# Substitutions in an antibody Fv against a rubrerythrin-domain protein

The starting design is an antibody Fv modelled against a largely helical surface of its target, a rubrerythrin diiron-binding domain-containing protein. All structures and binding outcomes here are computational estimates, and none has been measured.

Target sequence: MVIIKKLSKMIGEELNDAEKYIECALKYKDEHPALAKLFAALSSEEMEHHNRLHAAVVQIINEYRQTQGEPPEAMQAVYDYVHEQQIEKATEIKLMQATFREP

Starting design: VH: EVQLVQSGAEVKKPGESLKISCKGSGYISKKDTTGWVRQMPGKGLEWMGDIYPEFSATTYSEKFKVQVTISADKSISTAYLQWSSLKASDTAMYYCARTADIGGPYQGRAYFYWGQGTLVTVSS VL: DIVMTQTPLSLSVTPGQPASISCRSSQSLVDFYGLTLLHWYLQKPGQSPQLLIYKASKRASGVPDRFSGSGSGTDFTLKISRVEAEDVGVYYCSQAVGLHITFGQGTKVEIK

The predicted pose of the binder on its target:
Amino acid sequence: MVIIKKLSKMIGEELNDAEKYIECALKYKDEHPALAKLFAALSSEEMEHHNRLHAAVVQIINEYRQTQGEPPEAMQAVYDYVHEQQIEKATEIKLMQATFREP
Amino acid sequence: EVQLVQSGAEVKKPGESLKISCKGSGYISKKDTTGWVRQMPGKGLEWMGDIYPEFSATTYSEKFKVQVTISADKSISTAYLQWSSLKASDTAMYYCARTADIGGPYQGRAYFYWGQGTLVTVSS
Amino acid sequence: DIVMTQTPLSLSVTPGQPASISCRSSQSLVDFYGLTLLHWYLQKPGQSPQLLIYKASKRASGVPDRFSGSGSGTDFTLKISRVEAEDVGVYYCSQAVGLHITFGQGTKVEIK
């Protein structure tokens, strides 16, 4: 379960990077369109990193449940809280990416 | 506490231009949006579009995309809805609405704050 | 655009009785990451709309616990366990999973 905490931190860092890039893309869309497209592409790449790490966490937790049962109640509560915040942030980033793509 | 105060009612003739405003107070996150919603007399709510004021990034409903311009001046916390040439069919109540950052989870573009509405009447 | 269909369009309720409003969407309101982006608003007579429920089941601040939202995918329900006189008005569901937000037609709730 230490690995889950480490992966969750890495997921958070990927989301922060993806957010920074899409904010720059939106900010410079008119003034520097070529650079803005680069930022949007970088944001999408960071989201792909996030998606891969998230899938790894889900798989590790599912395997734990199949072999050892439910995690301790306090650990489960912390994981659920962090996971919910991360999927919410990911959804928000995807909306901002879609907004950028609007002509 | 966020409050949205809209400009007053308007009586106009077809062909005239109009710009109505929605001034917000209180804390505003850079990722909050301000949306515009039309309600024709006796009808339901229609989303017209929204804006991220921080980025001047707008999204329009397809129905309204050519009909109106949405803009914002973040320095005075104000969003605008503008027509270049009004039609009688533009007679309606217009609401502004805003998302919120309540210190936690993403709210899914739920509109937590609503202005009082601006009645626009367009008649000969 | 995602079409939101409410039933019934009008509902007449004896005070103290339950009420239930259905909202159906033309496509799933669950996004790639698993969030359900369905919201409920109430517009009382002569007032601006106000948020009741967001993300299908979360009550907005100050909304009484007699209001509850449920459902997933394309089928959603708003329930009022005991209708009070102050609950009259038009109820709208709204989706925000797509880039373009859409509303249902509204359900007018009246007291018998």
């Amino acid at each position: 379960m230490v690995i889950i905490k480490k992966l969750s931190k890495m997921i958070g860092e990927e989301l922060n990077d993806a957010e920074k890039y899409i904010e720059c893309a939106l900010k410079y869309k008119d003034e520097h369109p070529a650079l803005a497209k680069l930022f949007a592409a970088l944001s999408s790449e960071e989201m792909e990193h996030h998606n891969r790490l998230h899938a790894a966490v889900v798989q590790i937790i599912n395997e734990y449940r199949q072999t050892q049962g439910e995690p301790p109640e306090a650990m489960q509560a912390v994981y659920d809280y962090v996971h919910e915040q991360q999927i919410e942030k990911a959804t928000e980033i995807k909306l901002m990416q879609a907004t950028f793509r609007e002509p | 506490e966020v409050q949205l105060v809209q400009s007053g009612a308007e009586v106009k003739k077809p062909g005239e231009s109009l710009k109505i405003s929605c001034k917000g107070s209180g804390y505003i996150s850079k990722k909050d949006t301000t949306g515009w919603v039309r309600q024709m007399p006796g009808k339901g709510l229609e989303w017209m579009g929204d804006i991220y004021p921080e980025f001047s990034a707008t999204t329009y409903s397809e129905k309204f995309k050519v009909q109106v311009t949405i803009s914002a001046d973040k320095s005075i916390s104000t969003a605008y809805l503008q027509w270049s040439s009004l039609k009688a069919s533009d007679t309606a109540m217009y609401y502004c609405a805003r998302t919120a950052d309540i210190g936690g989870p993403y709210q899914g573009r739920a509109y937590f704050y609503w202005g009082q509405g601006t009645l626009v009447t367009v008649s000969s | 655009d995602i079409v939101m269909t409410q039933t019934p369009l009008s509902l007449s309720v004896t005070p103290g009785q339950p009420a239930s409003i259905s909202c159906r969407s033309s496509q799933s309101l669950v996004d790639f990451y698993g969030l359900t982006l369905l919201h409920w608003y109430l517009q009382k007579p002569g007032q601006s709309p106000q948020l009741l429920i967001y993300k299908a089941s979360k009550r907005a601040s100050g909304v009484p616990d007699r209001f509850s939202g449920s459902g997933s995918g394309t089928d959603f329900t708003l329930k009022i366990s005991r209708v009070e006189a102050e609950d009259v008005g038009v109820y709208y569901c709204s989706q925000a999973v797509g880039l373009h937000i859409t509303f249902g037609q509204g359900t007018k709730v009246e007291i018998k």

Binder residues carry H: (heavy chain) or L: (light chain), and target residues have no prefix. Numbering is sequential along each chain.

On the heavy side, H:K30 and H:K31 reach target glutamates, while H:Y52 and H:F55 settle around M96. CDR-H3 lays H:Y106 and H:R109 along the helix bearing E88, T91 and L95. The light chain meets that helix through L:D31, L:Y33, L:L35 and L:K55, with L:L99 near its end. Each round modifies the running best, initially this design.

## Round 1: H:S29->F + H:D32->Y + H:I102->V

These substitutions together are predicted to be severely damaging. None of the original residues touches the target steadily, and the variant cannot be placed reliably, so contacts offer no explanation. The new aromatic rings might distort CDR-H1.

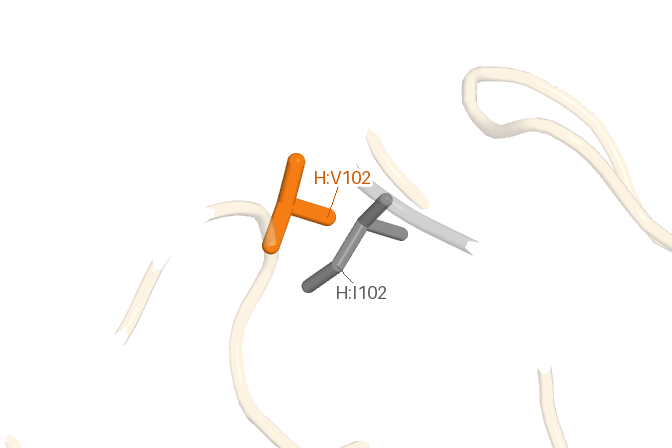
H:I102->V has no target residue near enough to draw; close-ups show old side chains in gray, new ones in orange and target residues in blue. The close-ups each come from a single predicted structure, whose polar contacts are dashed; the text counts only contacts that most of the models share.

## Round 2: L:Y33->S

Serine here is predicted to be highly damaging. The CDR-L1 tyrosine spans two helices, lying against M47, H50, N51, I87, A90, T91 and K94 and hydrogen-bonding to N51. Serine is probably too small to cover this surface, and the variant's position is uncertain.

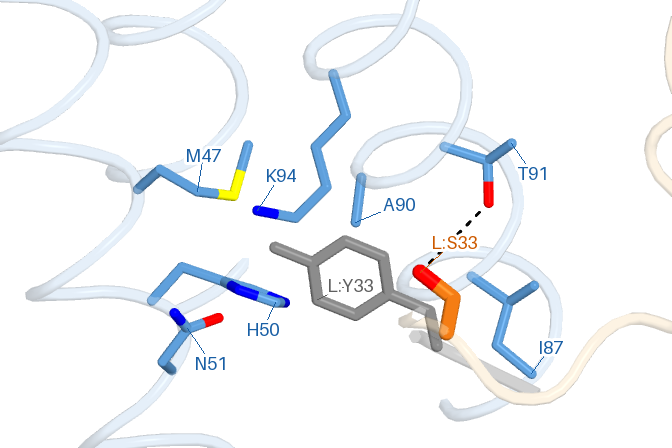
L:Y33->S with target M47, H50, N51, I87, A90, T91 and K94.

## Round 3: H:T59->L + H:Y106->R + L:K55->A

The prediction for this combination is strongly damaging. H:T59 only grazes T99, but H:Y106 rests on E88, T91 and E92, with a backbone hydrogen bond to E88, and L:K55 forms a salt bridge with E88. No dependable complex emerges. Disruption around E88 is plausible, though no single substitution can be blamed.

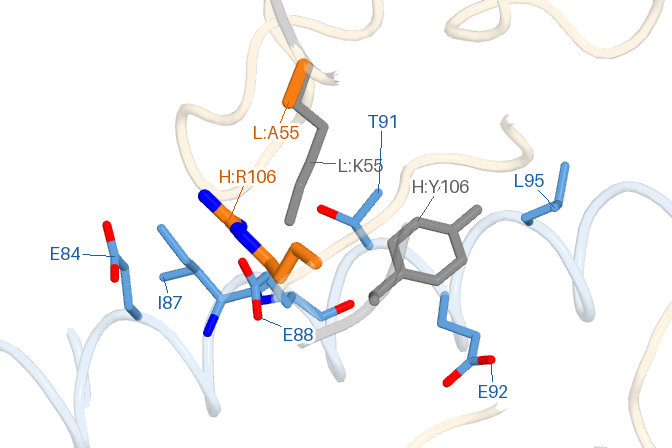
H:Y106->R + L:K55->A, overlaid on the earlier pose, near target E88, T91 and E92.

## Round 4: H:Y52->L

Leucine at this CDR-H2 position is predicted to be very damaging. The tyrosine sits against M96 and T99. A shorter, branched side chain may not reproduce that fit, though the variant's model is too uncertain to tell.

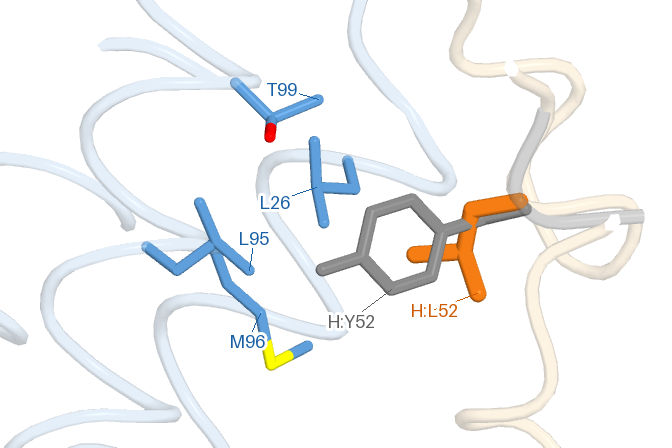
H:Y52->L, overlaid on the earlier pose, with target L26, L95, M96 and T99.

## Round 5: H:R109->Y

Exchanging this arginine for tyrosine is predicted to be severely damaging. H:R109 leans on L95, a reminder that arginine offers packing surface as well as charge. The variant finds no convincing placement, perhaps because a rigid ring fits poorly where a flexible chain lay.

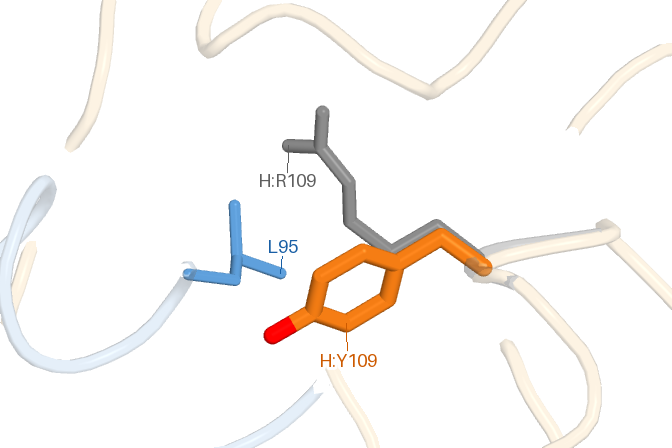
H:R109->Y, overlaid on the earlier pose, beside target L95.

## Round 6: H:F55->M

Methionine is predicted to be highly damaging here. The CDR-H2 phenylalanine nestles against E23, L26, K27 and M96, while methionine's contacts cannot be assigned. Both are hydrophobic, so the ring's flat shape probably matters.

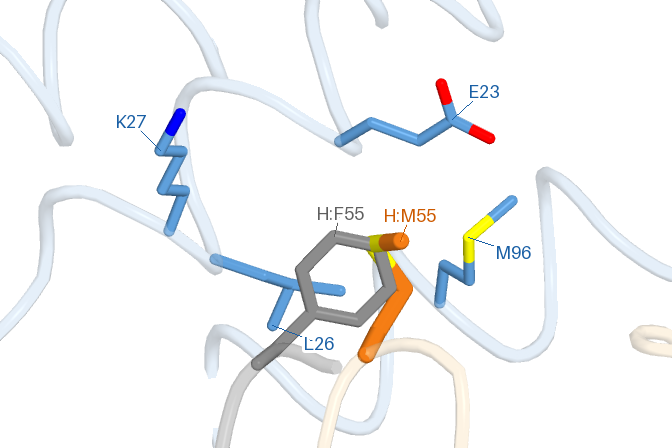
H:F55->M with target E23, L26, K27 and M96.

## Round 7: H:K31->E + H:F55->R + L:L99->H

Together, these are predicted to be strongly damaging. H:K31 forms salt bridges with E19 and E92, which would probably repel a glutamate. The other substitutions replace the H:F55 ring and the leucine resting on A98 and E102. Any of them could contribute, and the resulting arrangement is unresolved.

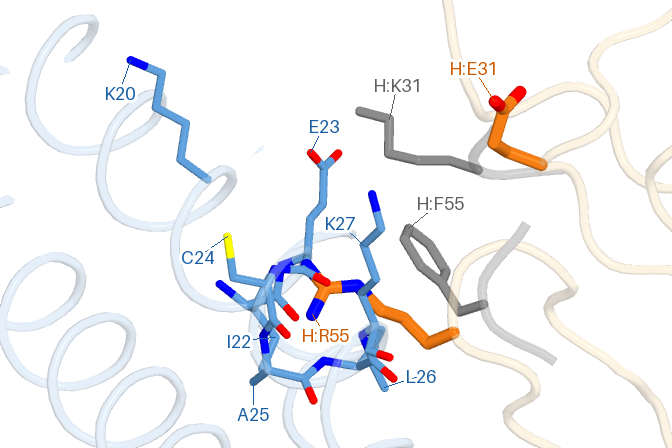
H:F55->R + H:K31->E, overlaid on the earlier pose, near target E23, L26 and K27.

## Round 8: H:K31->H + H:T59->L + L:L35->N

This set is also predicted to be very damaging. Histidine is shorter than lysine and mostly neutral, so it is probably a poorer partner for E19 and E92. Asparagine puts a polar group where L:L35 covers I87, E88 and T91. The variant has no trustworthy placement, and neither effect is separable from that of H:T59->L.

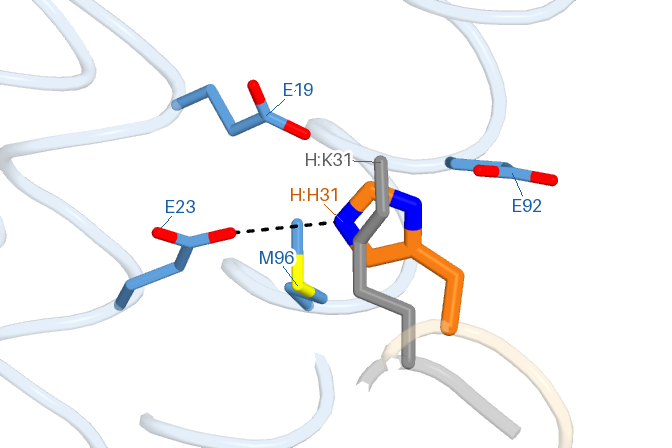
H:K31->H with target E19, E23, E92 and M96.

## Round 9: H:Y52->F

Removing this tyrosine's hydroxyl is predicted to be severely damaging. Phenylalanine could in principle keep the packing against M96 and T99, yet the complex becomes uncertain. The hydroxyl makes no evident hydrogen bond to the target, so the contacts leave this result unexplained.

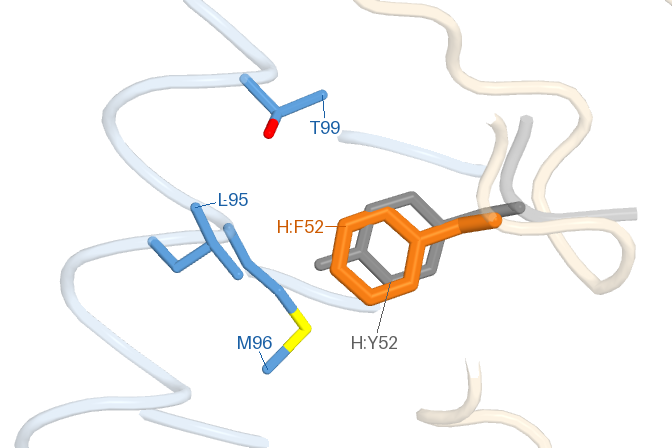
H:Y52->F with target L95, M96 and T99.

## Round 10: L:Y33->K

Lysine in place of this tyrosine is predicted to be highly damaging. As with serine, no reliable binding geometry remains. Lysine has length but lacks a broad face, which again suggests that the surface between H50 and I87 suits a ring.

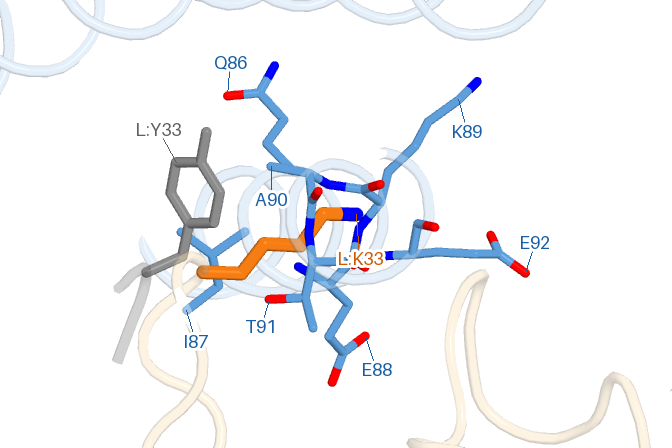
L:Y33->K, overlaid on the earlier pose, near target I87, A90 and T91.

## Round 11: H:P105->R

Arginine at this CDR-H3 position is predicted to be advantageous. Proline only brushes E88, whereas arginine forms salt bridges with E84 and E88 and lies along Q85 and E88. Its reach and broad, positive guanidinium group appear to suit this acidic stretch. The variant becomes the running best.

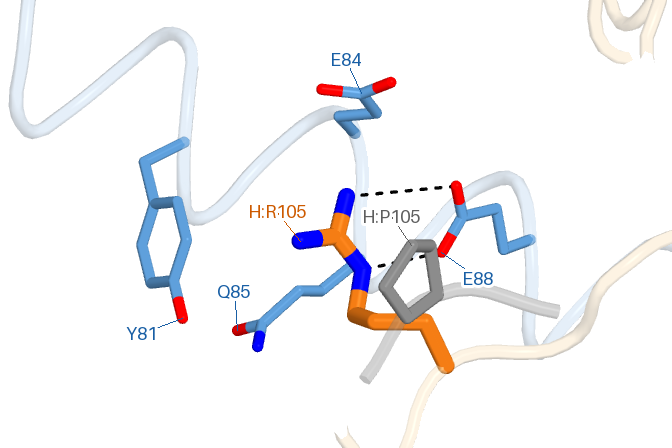
H:P105->R with target Y81, E84, Q85 and E88.

## Round 12: H:R105->M

Changing the new arginine to methionine is predicted to be strongly damaging. Methionine is long but uncharged, so it cannot keep the salt bridges to E84 and E88. Their loss probably contributes, though the variant cannot be positioned with confidence. H:R105 stays.

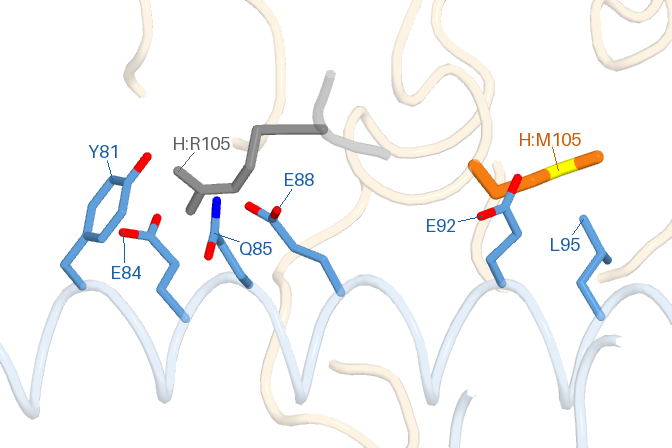
H:R105->M, overlaid on the earlier pose, near target E84, Q85 and E88.

## Round 13: H:K31->R + H:R105->P + L:L35->I

The combined effect is predicted to be very damaging. Restoring proline gives up the arginine's salt bridges. The other substitutions preserve chemical character but alter shape, at H:K31 beside E19, E92 and M96 and at L:L35 beside I87, E88 and T91. Their new contacts and individual costs are unknown.

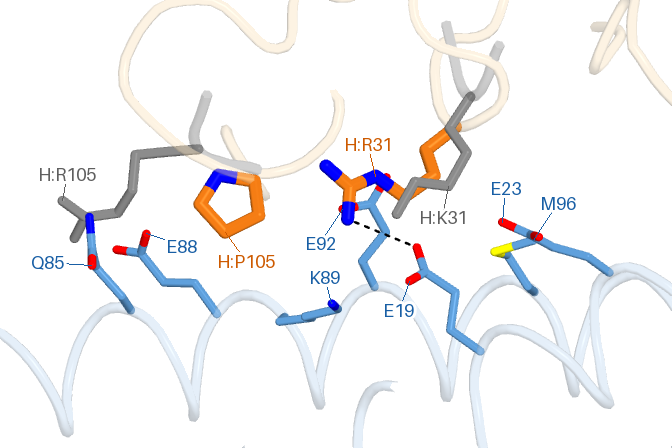
H:K31->R + H:R105->P near target E19, E23, Q85, E88 and E92.

## Round 14: L:D31->N

Asparagine at this CDR-L1 position is predicted to be advantageous. It keeps the hydrogen bond to T91, although both this residue and L:Y33 lose their packing against T91. The contacts do not explain the gain, but shedding a negative charge near an acidic surface may help. L:N31 joins H:R105 in the running best.

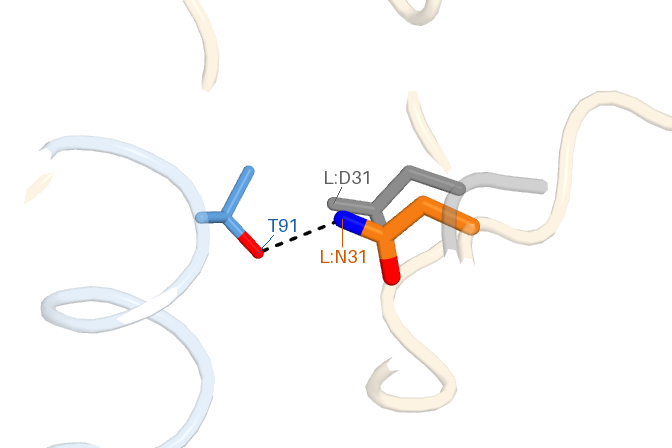
L:D31->N beside target T91.

## Round 15: H:R105->K

The swap to lysine is predicted to be damaging, though less so than methionine was. In the running best, arginine lies against Q85 and E88 and forms a salt bridge with E88, while lysine only skims both. Positive charge alone seems insufficient, and arginine is retained.

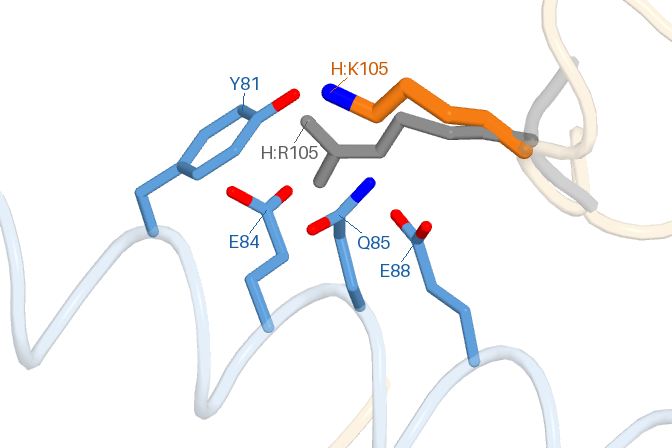
H:R105->K with target Y81, E84, Q85 and E88.

## Round 16: H:R109->F

Phenylalanine here is predicted to be severely damaging. As with tyrosine, replacing the arginine against L95 leaves no credible complex. The position may need arginine's flexibility or its charge, and these variants cannot distinguish the two.

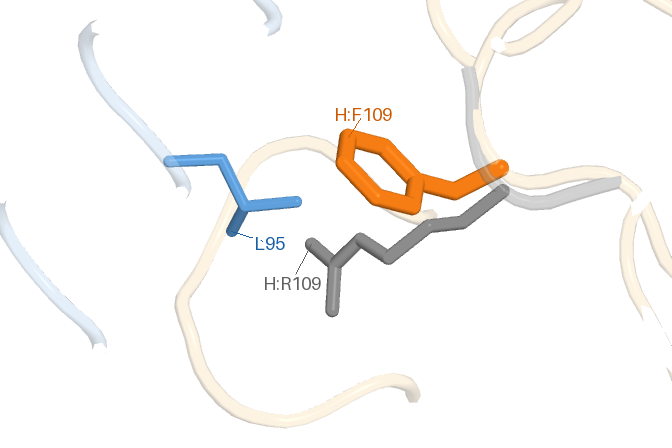
H:R109->F, overlaid on the earlier pose, beside target L95.

## Round 17: H:D101->K + L:F32->E + L:H100->R

As a group, these substitutions are predicted to be advantageous. H:D101 and L:H100 have no lasting target contact, and L:F32 only grazes N51. Each replacement forms a salt bridge: H:K101 with E92, L:E32 with K94 and L:R100 with E102. Elsewhere, H:K31 gains a bridge to E23 and L:Y33 loses its hydrogen bond to N51. Better charge matching probably underlies the gain, though no substitution is tested alone. All three enter the running best.

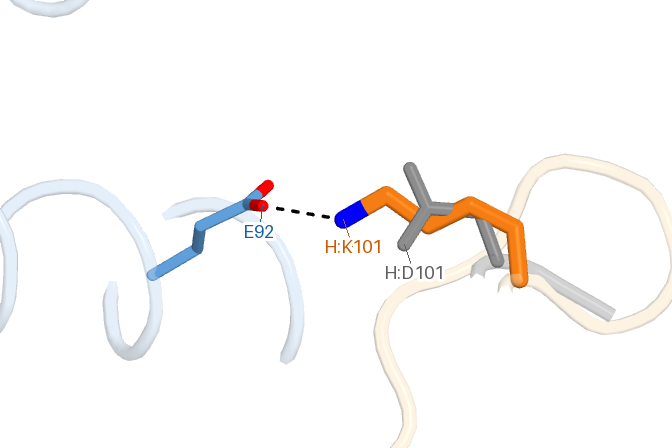
H:D101->K beside target E92.

## Round 18: H:Y52->Q + H:R105->N + L:R100->Y

This combination is predicted to be damaging. H:Q52 loses the packing against M96 and T99, H:N105 trades salt bridges for faint contact with Q85 and E88, and L:Y100 offers E102 a hydrogen bond in place of a salt bridge. H:K31 also loses its bridge to E92. These losses apparently outweigh new packing between L:L99 and T99, and the running best stands.

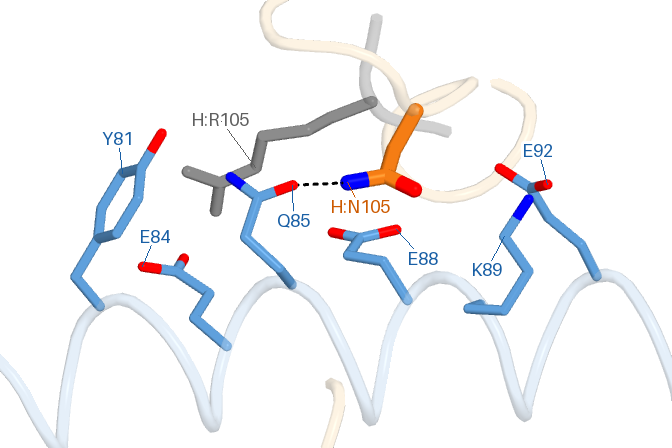
H:R105->N near target Y81, E84, Q85 and E88.

## The final design

The best design overall comes from round 17 and carries H:D101->K + H:P105->R + L:D31->N + L:F32->E + L:H100->R. Together these are predicted to be strongly advantageous over the start, with a confidently modelled interface.

Final sequence: VH: EVQLVQSGAEVKKPGESLKISCKGSGYISKKDTTGWVRQMPGKGLEWMGDIYPEFSATTYSEKFKVQVTISADKSISTAYLQWSSLKASDTAMYYCARTAKIGGRYQGRAYFYWGQGTLVTVSS VL: DIVMTQTPLSLSVTPGQPASISCRSSQSLVNEYGLTLLHWYLQKPGQSPQLLIYKASKRASGVPDRFSGSGSGTDFTLKISRVEAEDVGVYYCSQAVGLRITFGQGTKVEIK

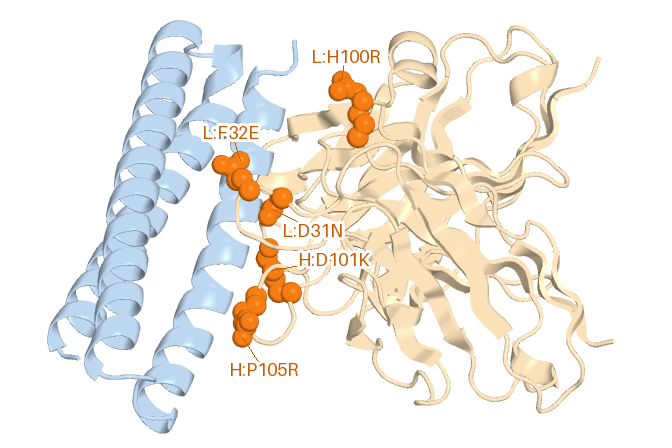
The final complex, with the target pale blue, the binder pale orange and side chains that differ from the start as orange spheres.

## What this target wants from a binder

The predictions favor aromatic side chains on the helical surface: tyrosine at L:33 between H50 and I87, tyrosine at H:52 against M96 and T99, and phenylalanine at H:55 against E23, L26 and K27. Beside L95, they prefer arginine at H:109. H:Y106, L:L35 and L:L99 add packing, though they are varied only in combinations.

Around this packing, the predictions favor matched charges. Arginine at H:105, facing E84 and E88, has the most direct support. H:K30, H:K31, H:K101, L:K55 and L:R100 also meet glutamates, while L:E32 pairs with K94. At L:31, neutral asparagine is preferred to aspartate for the hydrogen bond to T91.

The predictions argue against removing the interface rings, putting a ring at H:109, or taking positive charge away from the glutamates. Even conservative substitutions deserve caution, since H:Y52->F and H:R105->K are both predicted to be damaging.